Substitutions in an antibody Fv modelled against a jacalin-type lectin domain

The target was a jacalin-type lectin domain-containing protein from unclassified Acidobacteriota.

Target sequence: MQAQHHVPAATILSNWSDDPWTNGVQVDRMEDMEKLVVRTWNSIYEITIIEGRSGEILVRGGQFFPELTPARLTGATIGGCFCKMRGIYTGFRMEINANGQRTVTTPVRSIGILA

Starting Fv, numbered sequentially along each chain: VH: QVQLQESGPGLVKPSETLSLTCTVSGGSISSEDVSWGWIRQPPGKGLEWIGSIHSDEYTYYNPSLKSRVTISVDTSKNQFSLKMNSMTAADTAVYYCARREFILSSSPSGFSVPSIDYWGQGTLVTVSS VL: QSALTQPPSVSGAPGQRVAISCTGSSANIGPGNPVHWYQQLPRTAPKLLIYGASNRPSGVPDRFSGSQSGTSASLVITGLQPEDEADYFCQSIDFVAELQVFGTGTKVTVL

Backbone model:
Amino acid sequence: MQAQHHVPAATILSNWSDDPWTNGVQVDRMEDMEKLVVRTWNSIYEITIIEGRSGEILVRGGQFFPELTPARLTGATIGGCFCKMRGIYTGFRMEINANGQRTVTTPVRSIGILA
Amino acid sequence: QVQLQESGPGLVKPSETLSLTCTVSGGSISSEDVSWGWIRQPPGKGLEWIGSIHSDEYTYYNPSLKSRVTISVDTSKNQFSLKMNSMTAADTAVYYCARREFILSSSPSGFSVPSIDYWGQGTLVTVSS
Amino acid sequence: QSALTQPPSVSGAPGQRVAISCTGSSANIGPGNPVHWYQQLPRTAPKLLIYGASNRPSGVPDRFSGSQSGTSASLVITGLQPEDEADYFCQSIDFVAELQVFGTGTKVTVL
């Protein structure tokens, strides 16, 4: 596996837990230019908040975003259900729209914030 | 008021492909806040979710059915459809099309689980030789 | 197949209270994963009855109420009426299986 991306140090906000349904963040309540490091089962994503209410972000990571990419975070989804608009929650998948295409990640394992 | 109507054959031979269409009226299939799904109910038994689709054609399928199911959407006709290959007697059921709407919570967490707010009347599909 | 367990049937006389349980696991019922309830009258499609564990849509009588604790949910009908004779299904999302699951269904009979 090609692991060439530097993963910044981050303060952990949420980890995979026995209660994944409530562990997460709402990007619509974050400030512009705040940064998240989101680990999924398969990948690590770096997310910069551009406009949290609209879900505008910059994202890099995983197979889907090899380069820093403007995108819209739709929210958290699982089971064919879009469960939380503008949310990133452990145990749920991230749903991201970029370049007119919807991307759904593997489940989120941990969420950290960069200072 | 949104209405959903299933159409398609009521009888399918074993090993053949089921093809159903759901026509949406009284609302737009292109709404961003909903998804469109198929659910089935064998006679006298419980409900089973088959899969769902968004108007941008992104699909999500029940893993146990995924290998033989295709759900598609035609926004110009305000319709979505189900194709299920390799039908067997175990697939005999009433098939419902459905809409799921996300109910936004005003709570600080904002967490909500979408519910199925509109169901079609259902169409019985019998698999028989 | 359903992953949520309900009693096959319950019965009561008009005016009585009946309760329907919906039993799951930590994978499908919990504080952030509320259960929905559907009523299915004979030979009709299901109809949303309770969403988010305890909320009634417009048009649903206040004799229907829902609650949830731990990995279980309950639907209570007070003041049971003949028109409440139907099948009732709970529904949630199974986090591990990553699919929507329904309960096994409960037939309510009004004596």

All structures and binding effects here were predicted by computer, and none was measured experimentally.

The first variant was VH D56Y/Y58L/L104D. In CDR-H2, D56 had formed a salt bridge with target R102 and Y58 had rested against target R102 and V104, while L104 in CDR-H3 had contacted target M85. For binding, the set was predicted to be neutral, and it was not kept. The binder shifted: Y56 and D104 found no steady partner, L58 met target T74, and VL E98 reached target G79. The new contacts may have offset the losses.

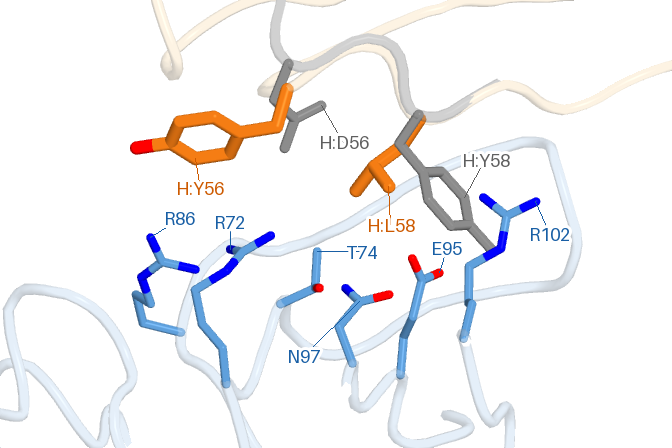
VH Y58L and D56Y near target T74 and R102, with old side chains gray, new ones orange and target residues blue. Only one of the repeated predictions is pictured each time, with dashes for its possible hydrogen bonds; the description keeps to bonds found in a majority of the models.

VH Y60K replaced a CDR-H2 tyrosine that lay against target G79 and G80. Carrying it, the binder was predicted to bind worse than the working design, still the starting Fv. No reliable pose emerged. Glycines leave backbone exposed, and a flat ring probably covered that surface better than a flexible, charged lysine could.

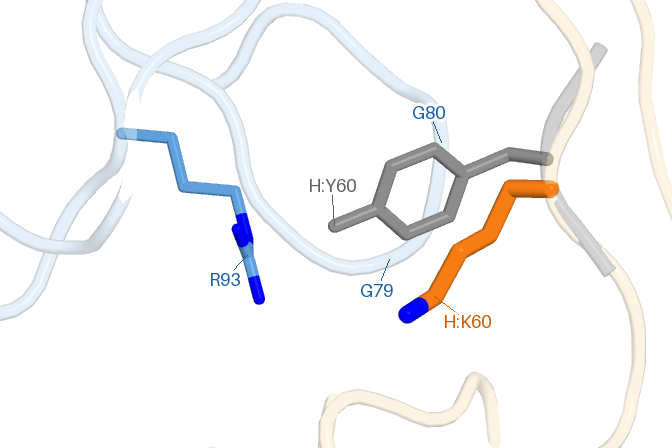
VH Y60K beside target G79, G80 and R93.

VH Y60H/S112Y changed the same tyrosine along with a CDR-H3 serine that grazed target C83 and K84. This sequence bound more loosely in the prediction and was dropped. Its placement was uncertain. Histidine may have been too small or polar to replace tyrosine, although Y112 could also have contributed.

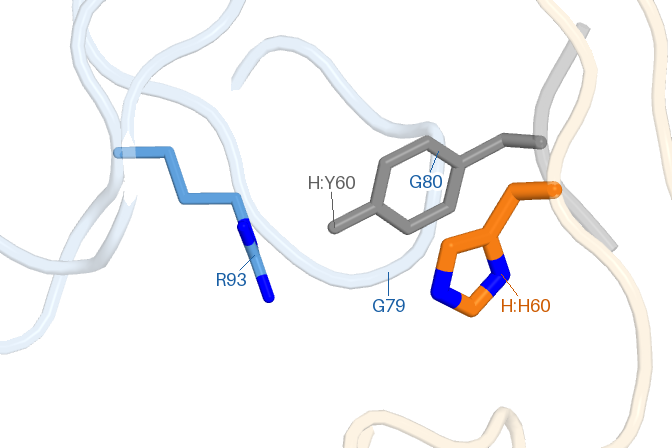
VH Y60H beside target G79, G80 and R93.

VH D33L altered a CDR-H1 aspartate at the edge of target M85. After this substitution, the binder showed a computed loss in affinity, so D33 stayed. The complex could not be modelled with confidence, and the aspartate's faint contact did not explain the loss.

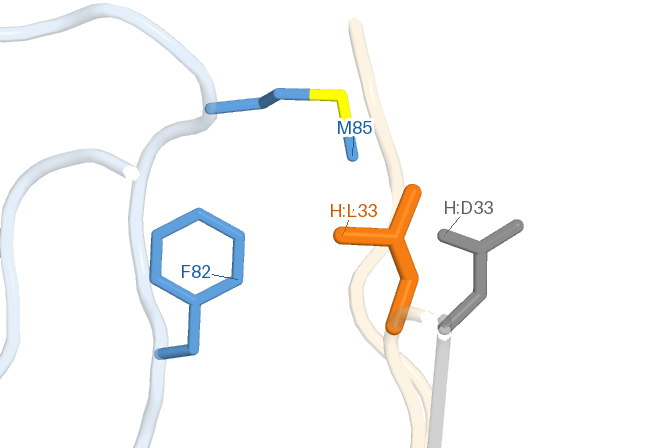
VH D33L near target F82 and M85, with the variant overlaid on the earlier pose.

VH S112K changed only the serine that skimmed target C83 and K84. With it included, the binder was expected to outbind the working design, and the variant took over that role. The pose moved, and K112 settled against target M85. Lysine's long hydrocarbon stem probably reached a nonpolar surface that serine was too short to use.

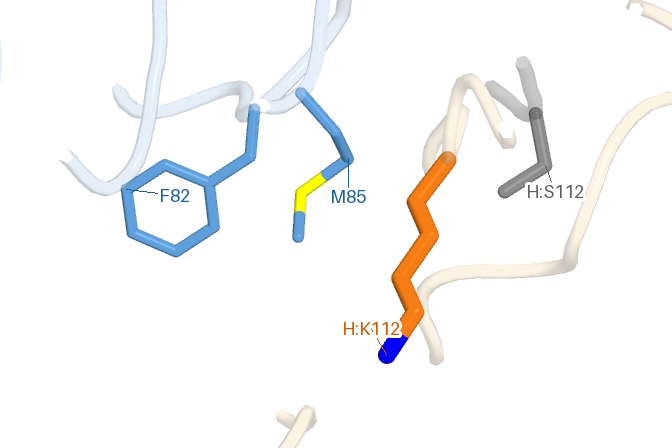
VH S112K near target F82 and M85, with the old binder overlaid on the new pose.

The next variant paired VH S109E with VL I93V. S109 in CDR-H3 had hydrogen-bonded to target R29, and I93 in CDR-L3 had touched target C81. Owing to the pair, the modelled complex weakened greatly, and both substitutions were discarded. There was no dependable pose to inspect. Shortening isoleucine may have loosened the fit at C81, or glutamate may have suited this loop arrangement poorly, but the effects could not be separated.

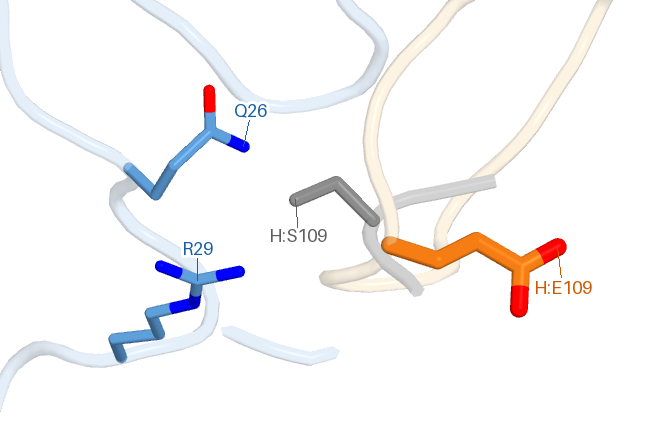
VH S109E near target Q26 and R29, with the variant overlaid on the earlier pose.

VH R100L/F102L/P114A changed three CDR-H3 residues that all contacted target C81, with R100 also hydrogen-bonding to the backbone of target G80. The combination was predicted to benefit binding and entered the working design. In the shifted pose, L100 had no steady contact and L102 only brushed C81, but A114 lay against C81 and formed a backbone-to-backbone hydrogen bond with it. Alanine has the backbone NH that proline lacks, which plausibly allowed pairing with this target strand, though no substitution was tested alone.

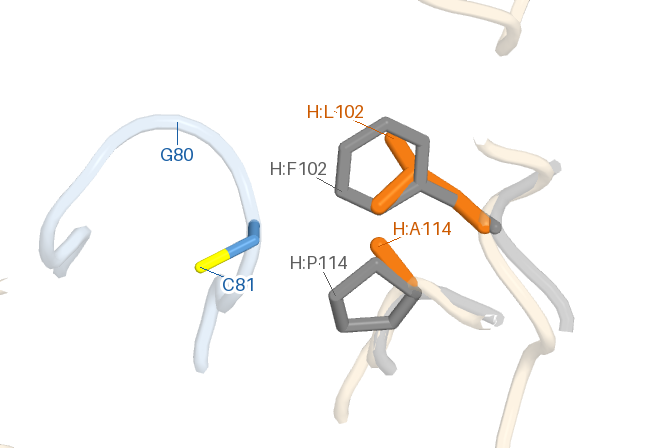
VH P114A and F102L near target G80 and C81, with the old binder overlaid on the new pose.

VH E32R reversed the charge of a CDR-H1 residue with no lasting target contact. Carrying it, the binder was predicted to bind like the working design, which was left unchanged. The pose shifted and VH F111 met target W21, but R32 found no partner either, so charge here seemed to matter little.

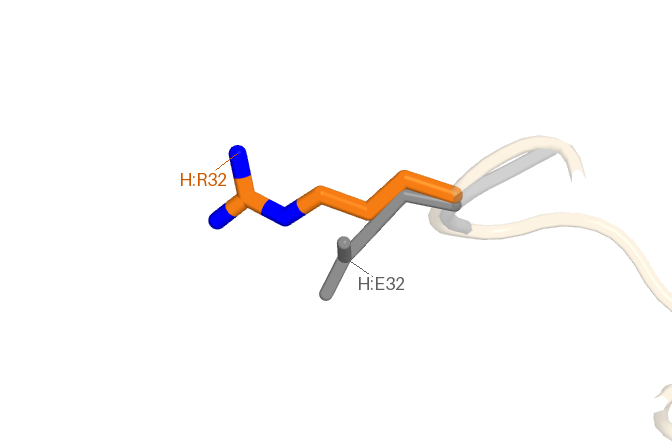
VH E32R, with no target residue close enough to be drawn.

VH S35D changed another CDR-H1 residue without a steady target contact. The resulting sequence was computed to bind more loosely and was set aside. D35 just reached target G80, while the shifted pose brought VH F111 to target W21 and VL I93 to target F82. A carboxylate near the interface with no positive partner may have cost more than these contacts returned.

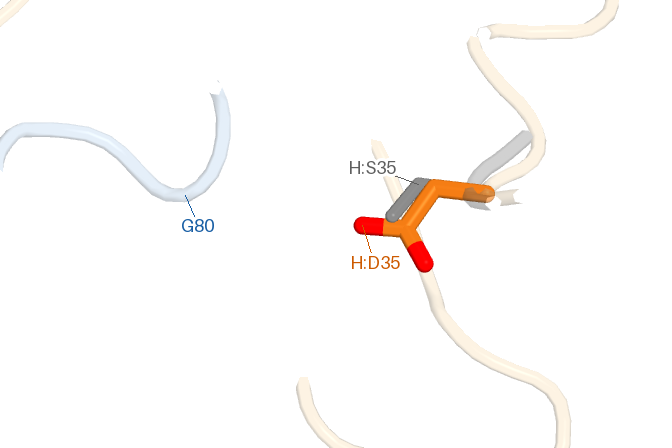
VH S35D near target G80, with the old binder overlaid on the new pose.

VH Y58Q/K112L/V113T followed. Y58 had lain against target R102 and V104, K112 had touched target M85 and paired its backbone with target C83, and V113 had contacted target F82. After these substitutions, predicted affinity fell, and none was kept. L112 retained the backbone bond and touched C83 and M85, T113 still met F82, and Q58 only grazed R102. More polar side chains at 58 and 113 may have suited V104 and F82 less well, though losing the lysine could also have mattered.

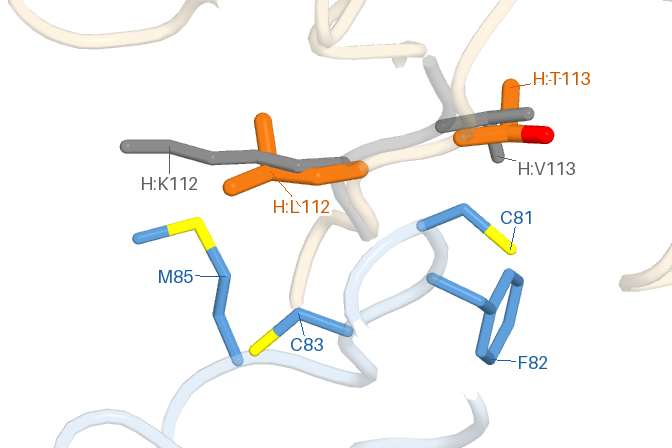
VH K112L and V113T along target C81, F82, C83 and M85.

VH G110D replaced a CDR-H3 glycine whose backbone hydrogen-bonded to that of target M85. With it included, the binder was expected to outperform the working design, and it was carried forward. D110 preserved the bond as the pose shifted. VH F111 gained target W21, VL S26 and P31 formed hydrogen bonds to target D18 and W21 respectively, and VH S109 lost its bond to target K84. Aspartate may have stiffened the loop and complemented nearby target R29, K84 and R86.

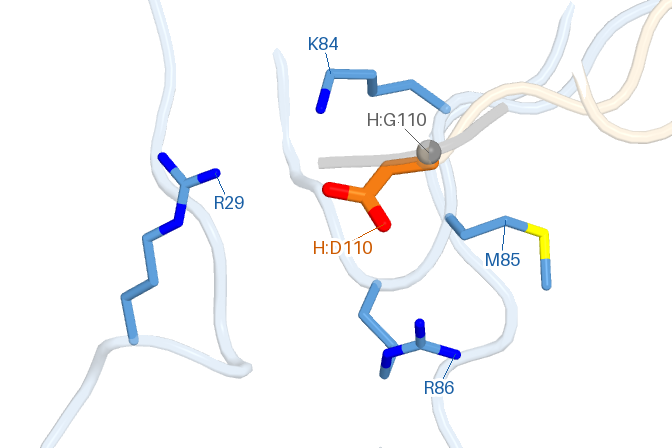
VH G110D among target R29, K84, M85 and R86.

VH F111V shrank a CDR-H3 side chain that touched target W21, F82 and K84. The modelled complex stayed about as strong as before, and the working design kept phenylalanine. V111 held F82 and K84 but missed W21, and VL contacts with target W16, D18 and W21 disappeared. Those outer contacts apparently contributed little, and a small hydrophobic residue seemed sufficient.

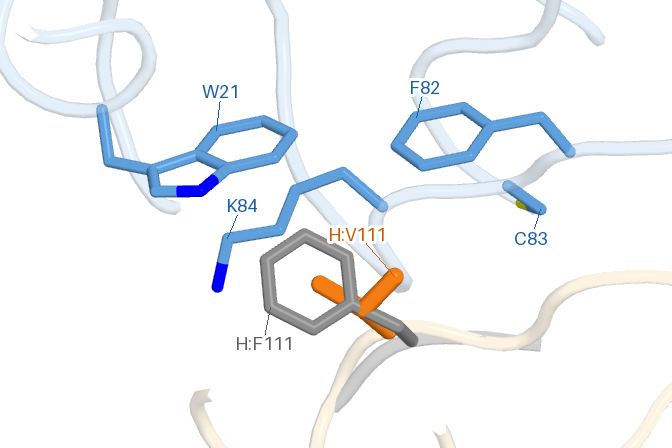
VH F111V beside target W21, F82, C83 and K84.

VH Y60P came with VL G32A/D94T. Y60 had covered target G79 and G80, G32 in CDR-L1 had lightly touched target W21 and F82, and D94 in CDR-L3 had skimmed target I78. The set was predicted to be highly detrimental to binding and was rejected. It gave no trustworthy pose. Proline removes the aromatic ring and constrains the backbone, a plausible cause given the earlier losses at VH 60, although the VL substitutions may have added to it.

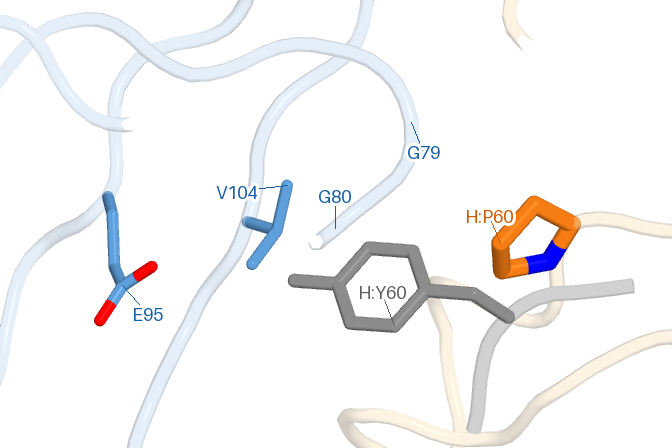
VH Y60P near target G79, G80, E95 and V104.

VH Y58L returned, now with VL P31K. Y58 had contacted target R102 and V104, and the backbone of P31 in CDR-L1 had hydrogen-bonded to target W21. Carrying both, the binder was predicted to bind better and became the working design. L58 touched its partners only lightly, while K31 lay against target W16, which VL V96 no longer reached. VH P108 gained target W21 and VL P34 gained target F82. Removing proline may have let CDR-L1 settle more favorably, but the credit belonged to the pair.

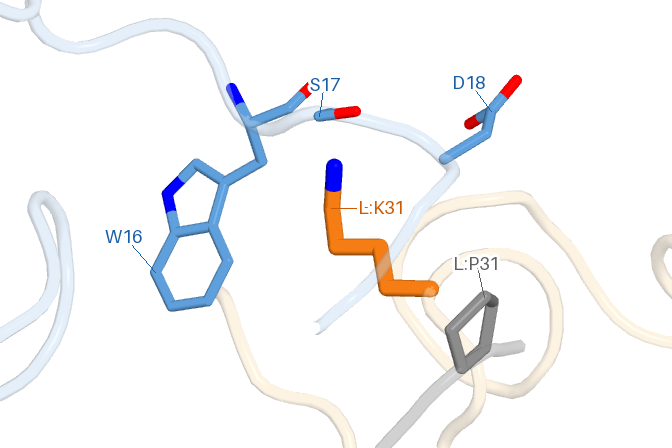
VL P31K near target W16, S17 and D18, with the old binder overlaid on the new pose.

VH H54Y/S109E/F111V combined a CDR-H2 substitution with two seen earlier. H54 had grazed target R102, S109 had touched target W21, and F111 had contacted target W21 and F82. This sequence was computed to bind more tightly and was adopted. Y54 rested against R102 and hydrogen-bonded to the backbone of target G80, E109 formed salt bridges with target R29 and K84, and V111 touched F82 and K84. Some contacts with target W16 and W21 were lost. Since F111V alone had been neutral, the new polar interactions were the likelier source of the gain. The earlier loss involving S109E may therefore have reflected VL I93V or the different CDR-H3 around it.

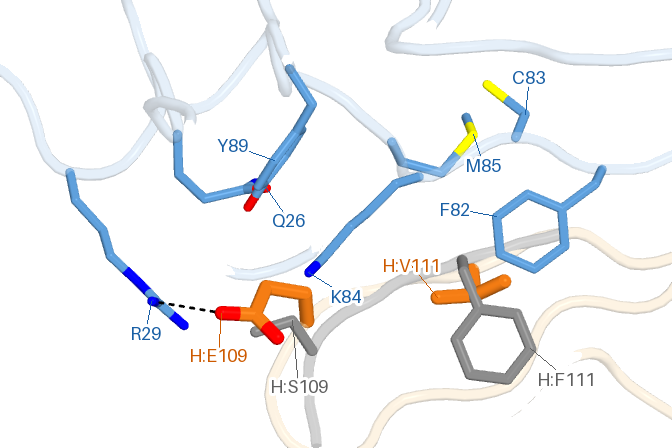
VH F111V and S109E near target R29, F82, K84 and Y89.

That variant was the best overall, with a confidently modelled interface and far better predicted binding than the start. It carried VH H54Y/Y58L/R100L/F102L/S109E/G110D/F111V/S112K/P114A and VL P31K.

Final sequence: VH: QVQLQESGPGLVKPSETLSLTCTVSGGSISSEDVSWGWIRQPPGKGLEWIGSIYSDELTYYNPSLKSRVTISVDTSKNQFSLKMNSMTAADTAVYYCARLELILSSSPEDVKVASIDYWGQGTLVTVSS VL: QSALTQPPSVSGAPGQRVAISCTGSSANIGKGNPVHWYQQLPRTAPKLLIYGASNRPSGVPDRFSGSQSGTSASLVITGLQPEDEADYFCQSIDFVAELQVFGTGTKVTVL

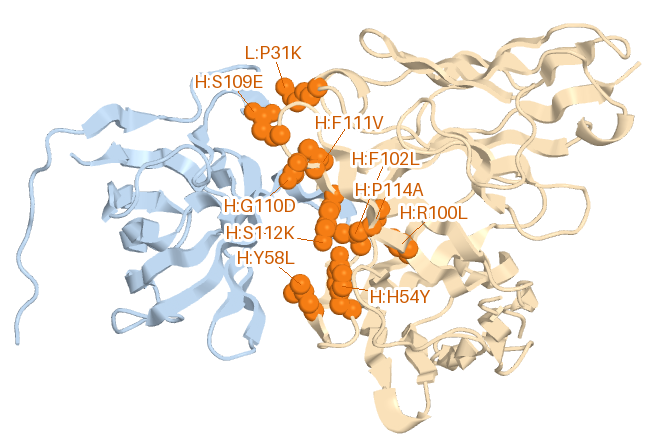
The whole final complex, with the target pale blue, the binder pale orange and side chains that differ from the start as orange spheres.

The predictions favored a CDR-H3 running along target C81 to M85, with backbone hydrogen bonds from VH A114, K112 and D110 to target C81, C83 and M85. They favored a long side chain at VH 112 against M85, modest hydrophobic residues at VH 111 and 113 against target F82, and acidic residues facing the target's basic patch. In the final model, VH E109 paired with target R29 and K84, and VH D110 with target R86.

In CDR-H2, the favored design placed VH Y54 and Y60 at the target's G79 and G80 backbone, D56 at target R102, and L58 against target V104. VL I93 and F95 covered nonpolar surface at target C81, W21, I78, F82 and F92, while VL E98 paired with target R93 and VL K31 bonded to the backbone of target D18.

The predictions argued against replacing VH Y60, placing leucine at VH 33 or placing aspartate at VH 35. More tentatively, because they came from combined substitutions, they disfavored proline at VH 114, polar residues at VH 58 and 113, and a shorter side chain at VL 93.